Student: The target is a RelE/ParE family toxin from a type II toxin-antitoxin system of Myxococcota. Its sequence is: MKRARIRLTVDAARQARDAAAWWIENRPAAPSLFREELAALLNLLRTAPEVGAPHAHRRIKGVRRAPLPTSRYLVYYMYDPSAGEVLVLAVWSALRGRPPRLSLK

The binder is a nanobody, starting from: EVQLVESGGGLVQPGRSLTLSCAASGWMIFLYDMGWYRQAPGKQRELVAAIGFGITDYADSVKGRFTISRDNAKNSIYLQMNSLRPEDTALYYCAAGFNILNPSYWGQGTQVTVSS

Computed backbone of the complex, before any changes:
């Protein structure tokens, strides 16, 4: 069927770049693993944007969350079917003790 | 499904400068390492310059003369080539991947010819 556009907020893009850099520096045996897993998930979201579990958020409605398989990051996103767009709100380590602050920018 | 389009090649005299541009399109291009390769007639393709995640690297033959840069807002990289020599004559390719030594994506190439 039709593929959704993927867009990242400024914060999500920064978080993804920071995670990628960290993985390169701190996991030299598999330096590209995080980026491979993120790319695969975002590609899946283009055709199956509703696979992520609904995630309740106080101020932002319609948030979904999907895990990366082994790198232990969570991807927070929204899907707007009328616009055909997936907006990634955060890329956040599942190992942190708190959820990310979400922003639409 | 990344696409790379090079531009800026041409014929120049020795000692002159050129700037090559590579425009990338596709989702998540900002996560890829990018670089420039070149291939002279009868020679193997070689990495000239690479950029990714706060690092740059250059072939020994171009250090001090070439500078790679990246503009993430424009999904583009550039190669500033100064003090060009006849041995810099080659087809220059833009490349992208998670391992720049084995790129996943290539452009079609732009010709640089340095001749008096």

Where on the toxin does it sit?

Tutor: On a mostly helical site, spanning target Ala13 to Glu25 and Ser32 to Arg46, with Ile6 and Leu8 contributed by a strand. Numbering is sequential along each chain and follows no antibody scheme. All structures and binding effects here are computed, not measured. Each step mutates the incumbent, meaning the best design so far.

Student: Tell me what Phe98 to Leu, in the binder's CDR3 loop, does to affinity for the target.

Tutor: It is predicted to lower it. Phe98 rests against target Ser32, Arg35 and Glu36, with a backbone hydrogen bond to Arg35. The leucine variant has no reliable modelled placement, so blaming the loss of the ring's broad surface is only an inference.

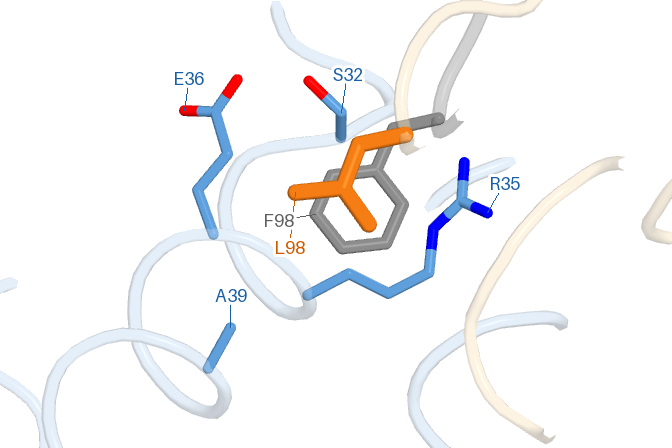
Phe98 to Leu, with the old side chain gray, the new one orange, and target Ser32, Arg35, Glu36 and Ala39 blue. Here and below, any dashes link polar atoms that lie close in one sampled model; the text counts only contacts that most of the models share.

Student: Would you expect Leu31 to Glu, in CDR1, to loosen the binder's hold?

Tutor: Yes, the predicted hold loosens greatly. Leu31 touches target Ala16 and Arg17 and makes a backbone hydrogen bond to Arg35. Glutamate might seem suited to those arginines, but burying a charge probably costs more than they repay. Its own contacts are uncertain.

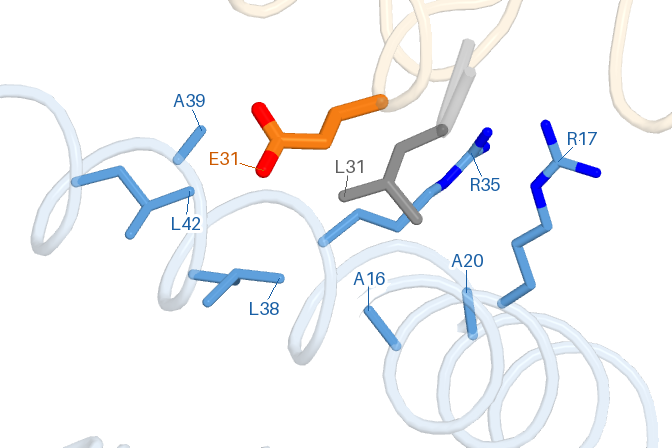
Leu31 to Glu, with target residues including Ala16, Arg17 and Arg35.

Student: What is the expected affinity change for Phe53 to Leu, in CDR2?

Tutor: An increase, and this variant becomes the incumbent. Phenylalanine lies against target Arg17, Ala20, Ala21, Ile24 and Arg35, whereas leucine keeps Ala20, Ile24 and Arg35. It touches less, so perhaps a smaller hydrophobic side chain simply fits these helices more comfortably.

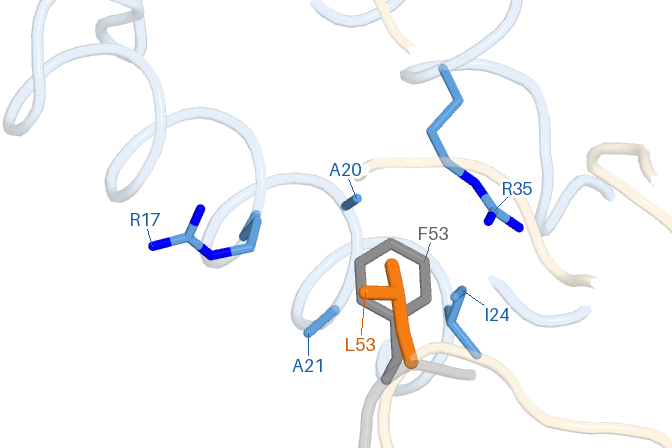
Phe53 to Leu, with target Arg17, Ala20, Ala21, Ile24 and Arg35.

Student: Is Phe98 to Ile expected to be affinity-enhancing or affinity-reducing?

Tutor: Expected to be strongly reducing. In the incumbent, Phe98 covers target Arg35, Glu36 and Ala39 and retains its backbone bond. The variant cannot be placed with confidence, but a short, branched side chain plausibly fails to span that patch.

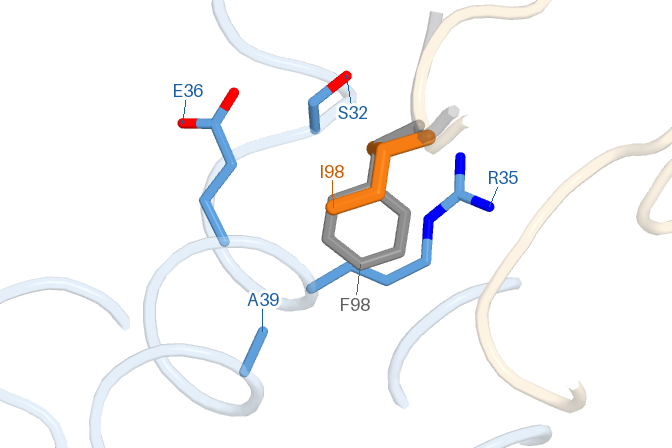
Phe98 to Ile, beside target Ser32, Arg35, Glu36 and Ala39.

Student: Does Phe98 to Asn compromise recognition of the target?

Tutor: Yes, predicted recognition is badly compromised. A small polar amide replaces the ring lying over target Arg35, Glu36 and Ala39. That presumably sacrifices nonpolar contact, although there is no dependable structure to show it.

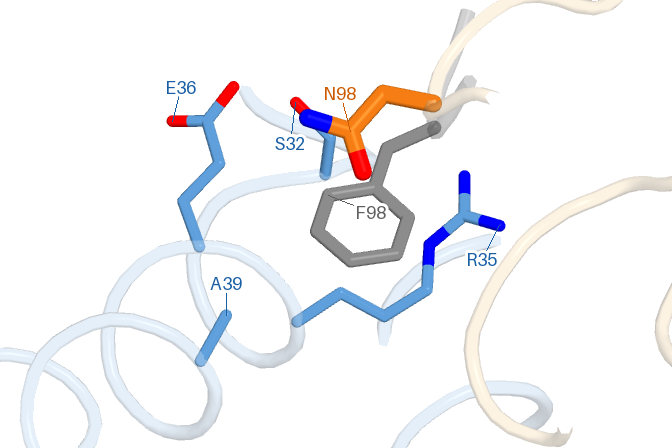
Phe98 to Asn, beside target Ser32, Arg35, Glu36 and Ala39.

Student: Can you tell me whether binding gets worse or better with Gly54 to Leu, in CDR2?

Tutor: Better, by the prediction. Glycine has no consistent contact, while leucine reaches target Ala21, Ile24 and Glu25. Binder Leu53 also gains a backbone hydrogen bond to target Arg17. The added side chain seems to cover unused helix surface and may settle the loop. Leu54 joins Leu53 in the incumbent.

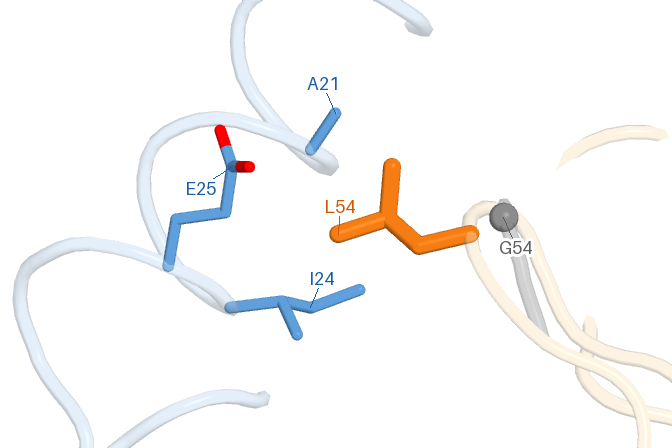
Gly54 to Leu, with target Ala21, Ile24 and Glu25.

Student: Tell me what Phe98 to Tyr does to affinity.

Tutor: It lowers predicted affinity sharply. Tyrosine keeps the ring that meets target Arg35, Glu36 and Ala39, adding only a hydroxyl, so being aromatic is apparently not enough. The hydroxyl may lack room or a bonding partner, but the variant's placement is too uncertain to tell.

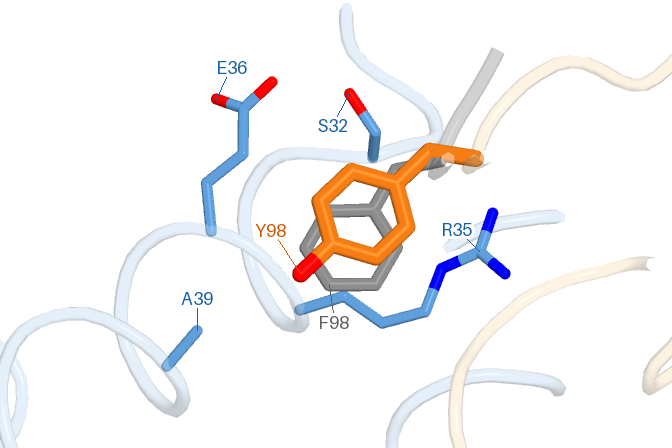
Phe98 to Tyr, beside target Ser32, Arg35, Glu36 and Ala39.

Student: Would you expect Phe98 to Thr to loosen the hold?

Tutor: Yes, it is predicted to loosen a great deal. No trustworthy arrangement emerges for this variant. Threonine is short and partly polar, which probably makes it a poor substitute for a ring stretching from target Arg35 to Ala39.

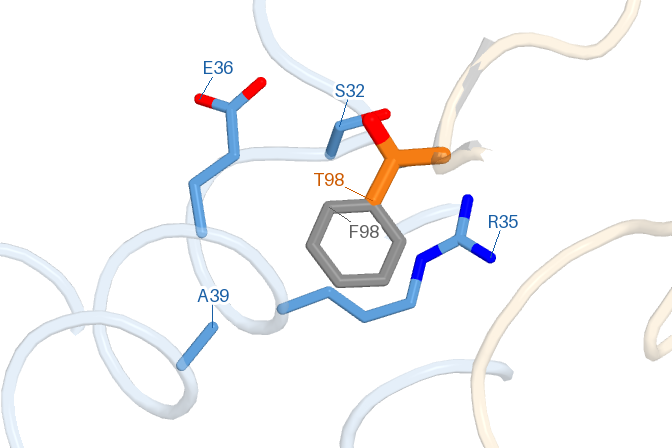
Phe98 to Thr, beside target Ser32, Arg35, Glu36 and Ala39.

Student: With Leu53 and Leu54 now in the binder, what is the expected affinity change for Phe98 to Leu?

Tutor: A large decrease. Leucine still touches target Arg35 and Glu36, but loses Ala39 and the backbone bond to Arg35. Binder Leu53 also loses its packing and hydrogen bond with target Arg17, which suggests that a CDR3 mutation can alter how CDR2 sits.

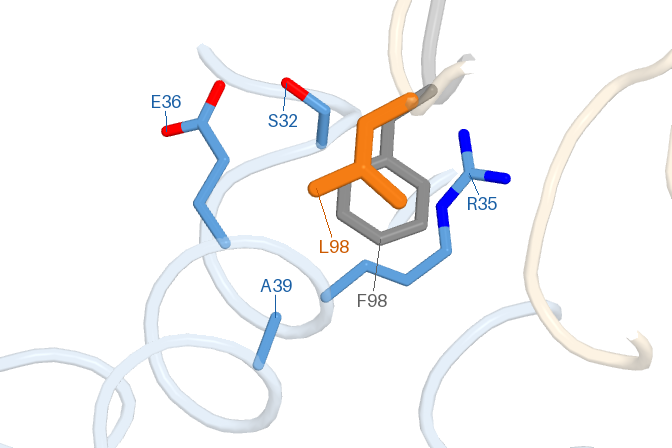
Phe98 to Leu, beside target Ser32, Arg35, Glu36 and Ala39.

Student: Is Leu54 to Ile expected to enhance or reduce affinity?

Tutor: Expected to do neither. Isoleucine meets the same target residues, Ala21, Ile24 and Glu25. The two side chains match in size and are both hydrophobic, and this spot seems indifferent to where they branch. The incumbent keeps Leu54.

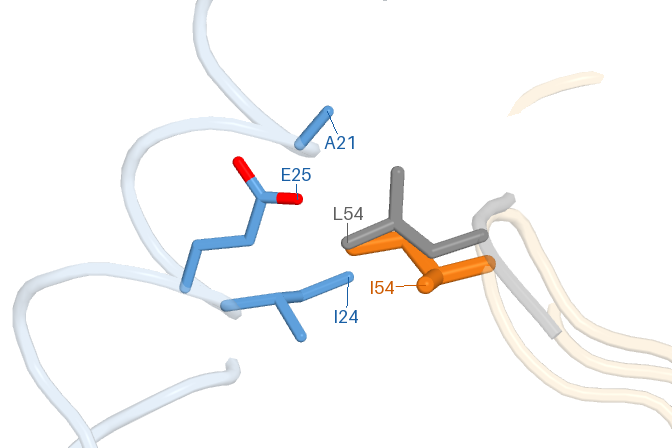
Leu54 to Ile, with target Ala21, Ile24 and Glu25.

Student: Does Leu54 to Tyr compromise recognition?

Tutor: Yes, severely, according to the prediction. Tyrosine keeps target Ala21 but gives up Ile24 and Glu25. Target Arg17 gains contact with binder Phe30 while losing its packing and hydrogen bond with binder Leu53. The long ring probably cannot lie where leucine or isoleucine does, and disturbs its neighbour.

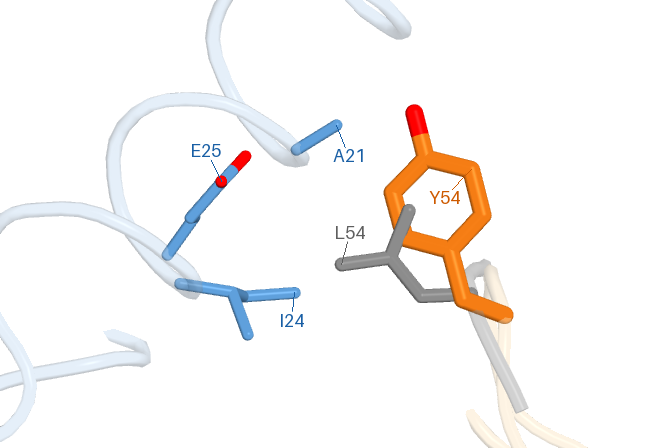
Leu54 to Tyr, with target Ala21, Ile24 and Glu25.

Student: Does binding get worse or better with Asp57 to Asn, in CDR2?

Tutor: Predicted binding gets better, and Asn57 is carried into the incumbent. Neither residue touches the target consistently, so the contacts do not explain it. The mutation removes a negative charge while nearly preserving shape, and any effect may be indirect.

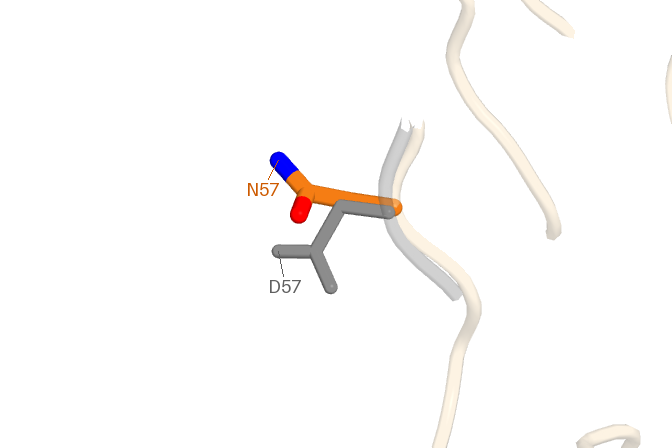
Asp57 to Asn, with no target residue near enough to be drawn.

Student: Tell me what Leu53 to Trp does to affinity.

Tutor: It lowers computed affinity steeply. Leu53 fits against target Ala20 and Ile24 and has its backbone bond to Arg17. Tryptophan's double ring is probably too bulky there, though the variant yields no convincing structure in which to check.

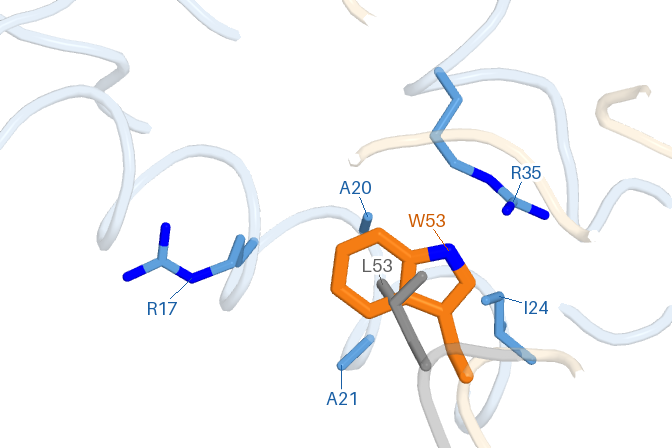
Leu53 to Trp, with target Arg17, Ala20, Ala21, Ile24 and Arg35.

Student: Would you expect Phe98 to Ile to loosen the present incumbent's hold?

Tutor: Yes, the modelled hold is much looser. Isoleucine retains target Arg35, Glu36 and the backbone bond, but touches Ser32 in place of Ala39. Target Arg35 also trades packing with binder Leu31 for binder Leu53. Keeping the hydrogen bond apparently cannot make up for the changed side chain.

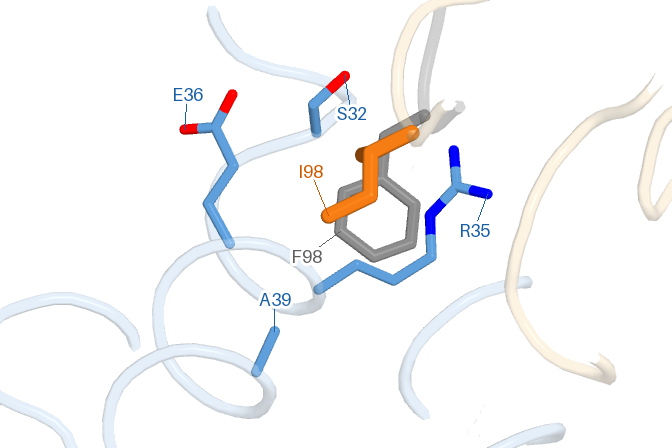
Phe98 to Ile, beside target Ser32, Arg35, Glu36 and Ala39.

Student: What is the expected affinity change for Phe98 to Val?

Tutor: A large decrease. Valine keeps target Arg35 and the backbone bond and picks up Ser32, but loses Glu36 and Ala39. Binder Phe30 gains target Ala16, without rescuing the result. Valine seems too short to do the ring's job.

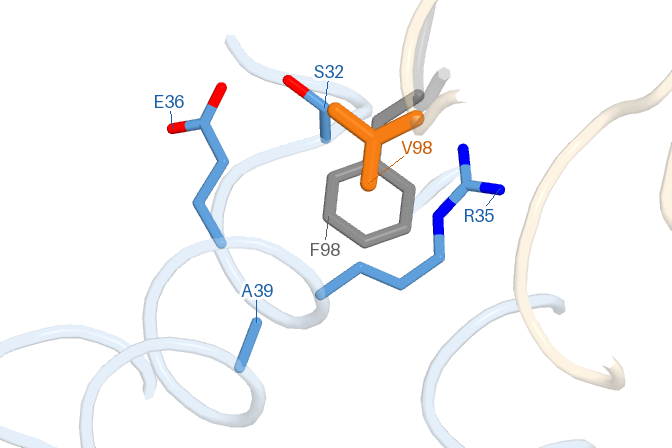
Phe98 to Val, beside target Ser32, Arg35, Glu36 and Ala39.

Student: Is Leu53 to Tyr expected to be affinity-enhancing or affinity-reducing?

Tutor: Expected to be greatly reducing. Tyrosine spreads over target Arg17, Ala20, Ala21, Ile24 and Arg35, but lacks the backbone bond to Arg17. Elsewhere, binder Phe98 gains target Ser32, while binder Trp27 and Leu31 lose target Ile6 and Arg17 respectively. A ring here may shift the binder at CDR1's expense, so touching more need not mean fitting better.

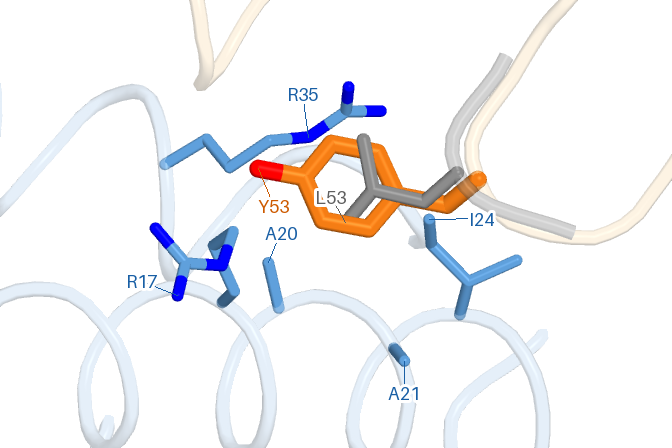
Leu53 to Tyr, with target Arg17, Ala20, Ala21, Ile24 and Arg35.

Student: Does Asp33 to Gln, in CDR1, compromise recognition?

Tutor: Yes, predicted recognition suffers heavily. Asp33 forms a salt bridge with target Arg35, which binder Leu31 and Phe98 also engage. Neutral glutamine cannot supply that charge pairing. This is the likely cause, though where the variant sits is unresolved.

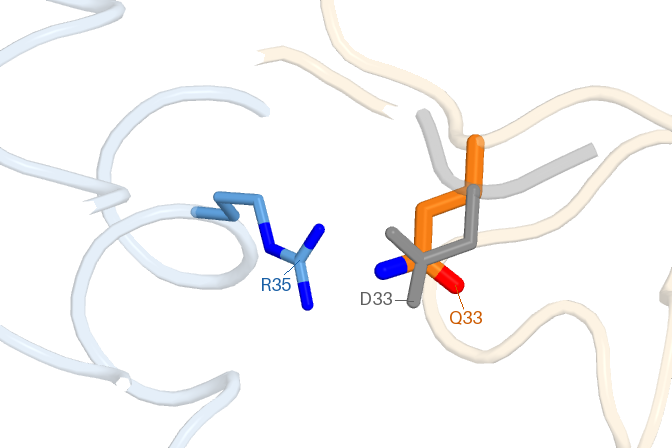
Asp33 to Gln, with target Arg35.

Student: Can you tell me whether binding gets worse or better with Phe30 to Tyr, in CDR1?

Tutor: Much worse, the prediction says. Either ring touches target Ala13. Packing against target Arg35 passes from binder Leu31 to Leu53, and binder Phe98 gains target Ser32. These shifts do not clearly explain so large a loss; perhaps the hydroxyl is poorly accommodated.

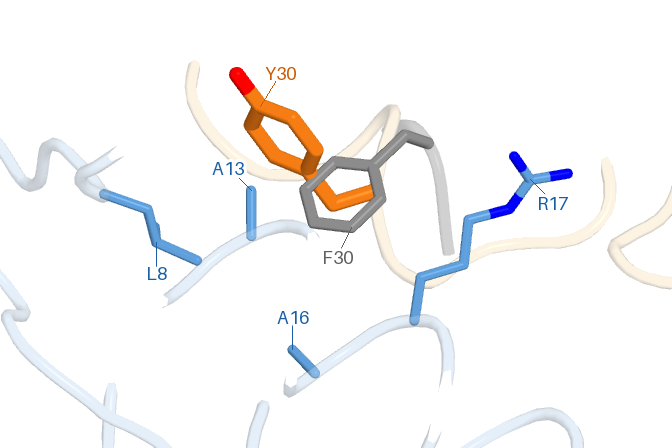
Phe30 to Tyr, with target Leu8, Ala13, Ala16 and Arg17.

Student: Which design ranks best overall?

Tutor: The incumbent carrying Phe53 to Leu, Gly54 to Leu and Asp57 to Asn. It is predicted to bind far better than the start, with moderate confidence in its modelled interface. Its sequence is: EVQLVESGGGLVQPGRSLTLSCAASGWMIFLYDMGWYRQAPGKQRELVAAIGLLITNYADSVKGRFTISRDNAKNSIYLQMNSLRPEDTALYYCAAGFNILNPSYWGQGTQVTVSS

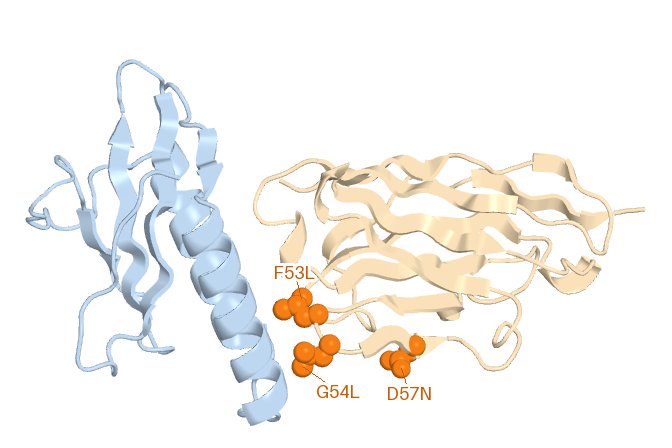
The whole final complex, with the target pale blue, the binder pale orange, and the side chains of binder Leu53, Leu54 and Asn57 as orange spheres.

Student: So what does this target want from a binder?

Tutor: The predictions favor surrounding target Arg35 with a negative charge from binder Asp33, plus nonpolar packing and backbone hydrogen bonds from binder Leu31 and Phe98. At position 98, phenylalanine outranks every replacement tried, whether aliphatic, polar or tyrosine.

Along the helix bearing target Ala20 and Ile24, they favor medium aliphatic side chains: leucine at binder position 53, and leucine or isoleucine at 54. They also prefer phenylalanine to tyrosine at binder position 30, against target Ala13, and asparagine to aspartate at binder position 57, for reasons that are unclear. Binder Trp27 and Met28 cover the patch around target Leu38 and Leu42, though no step tests them.

The predictions argue against aromatic rings at binder position 53, tyrosine at 54, glutamate at 31, and giving up either the charge at 33 or the plain phenyl ring at 98.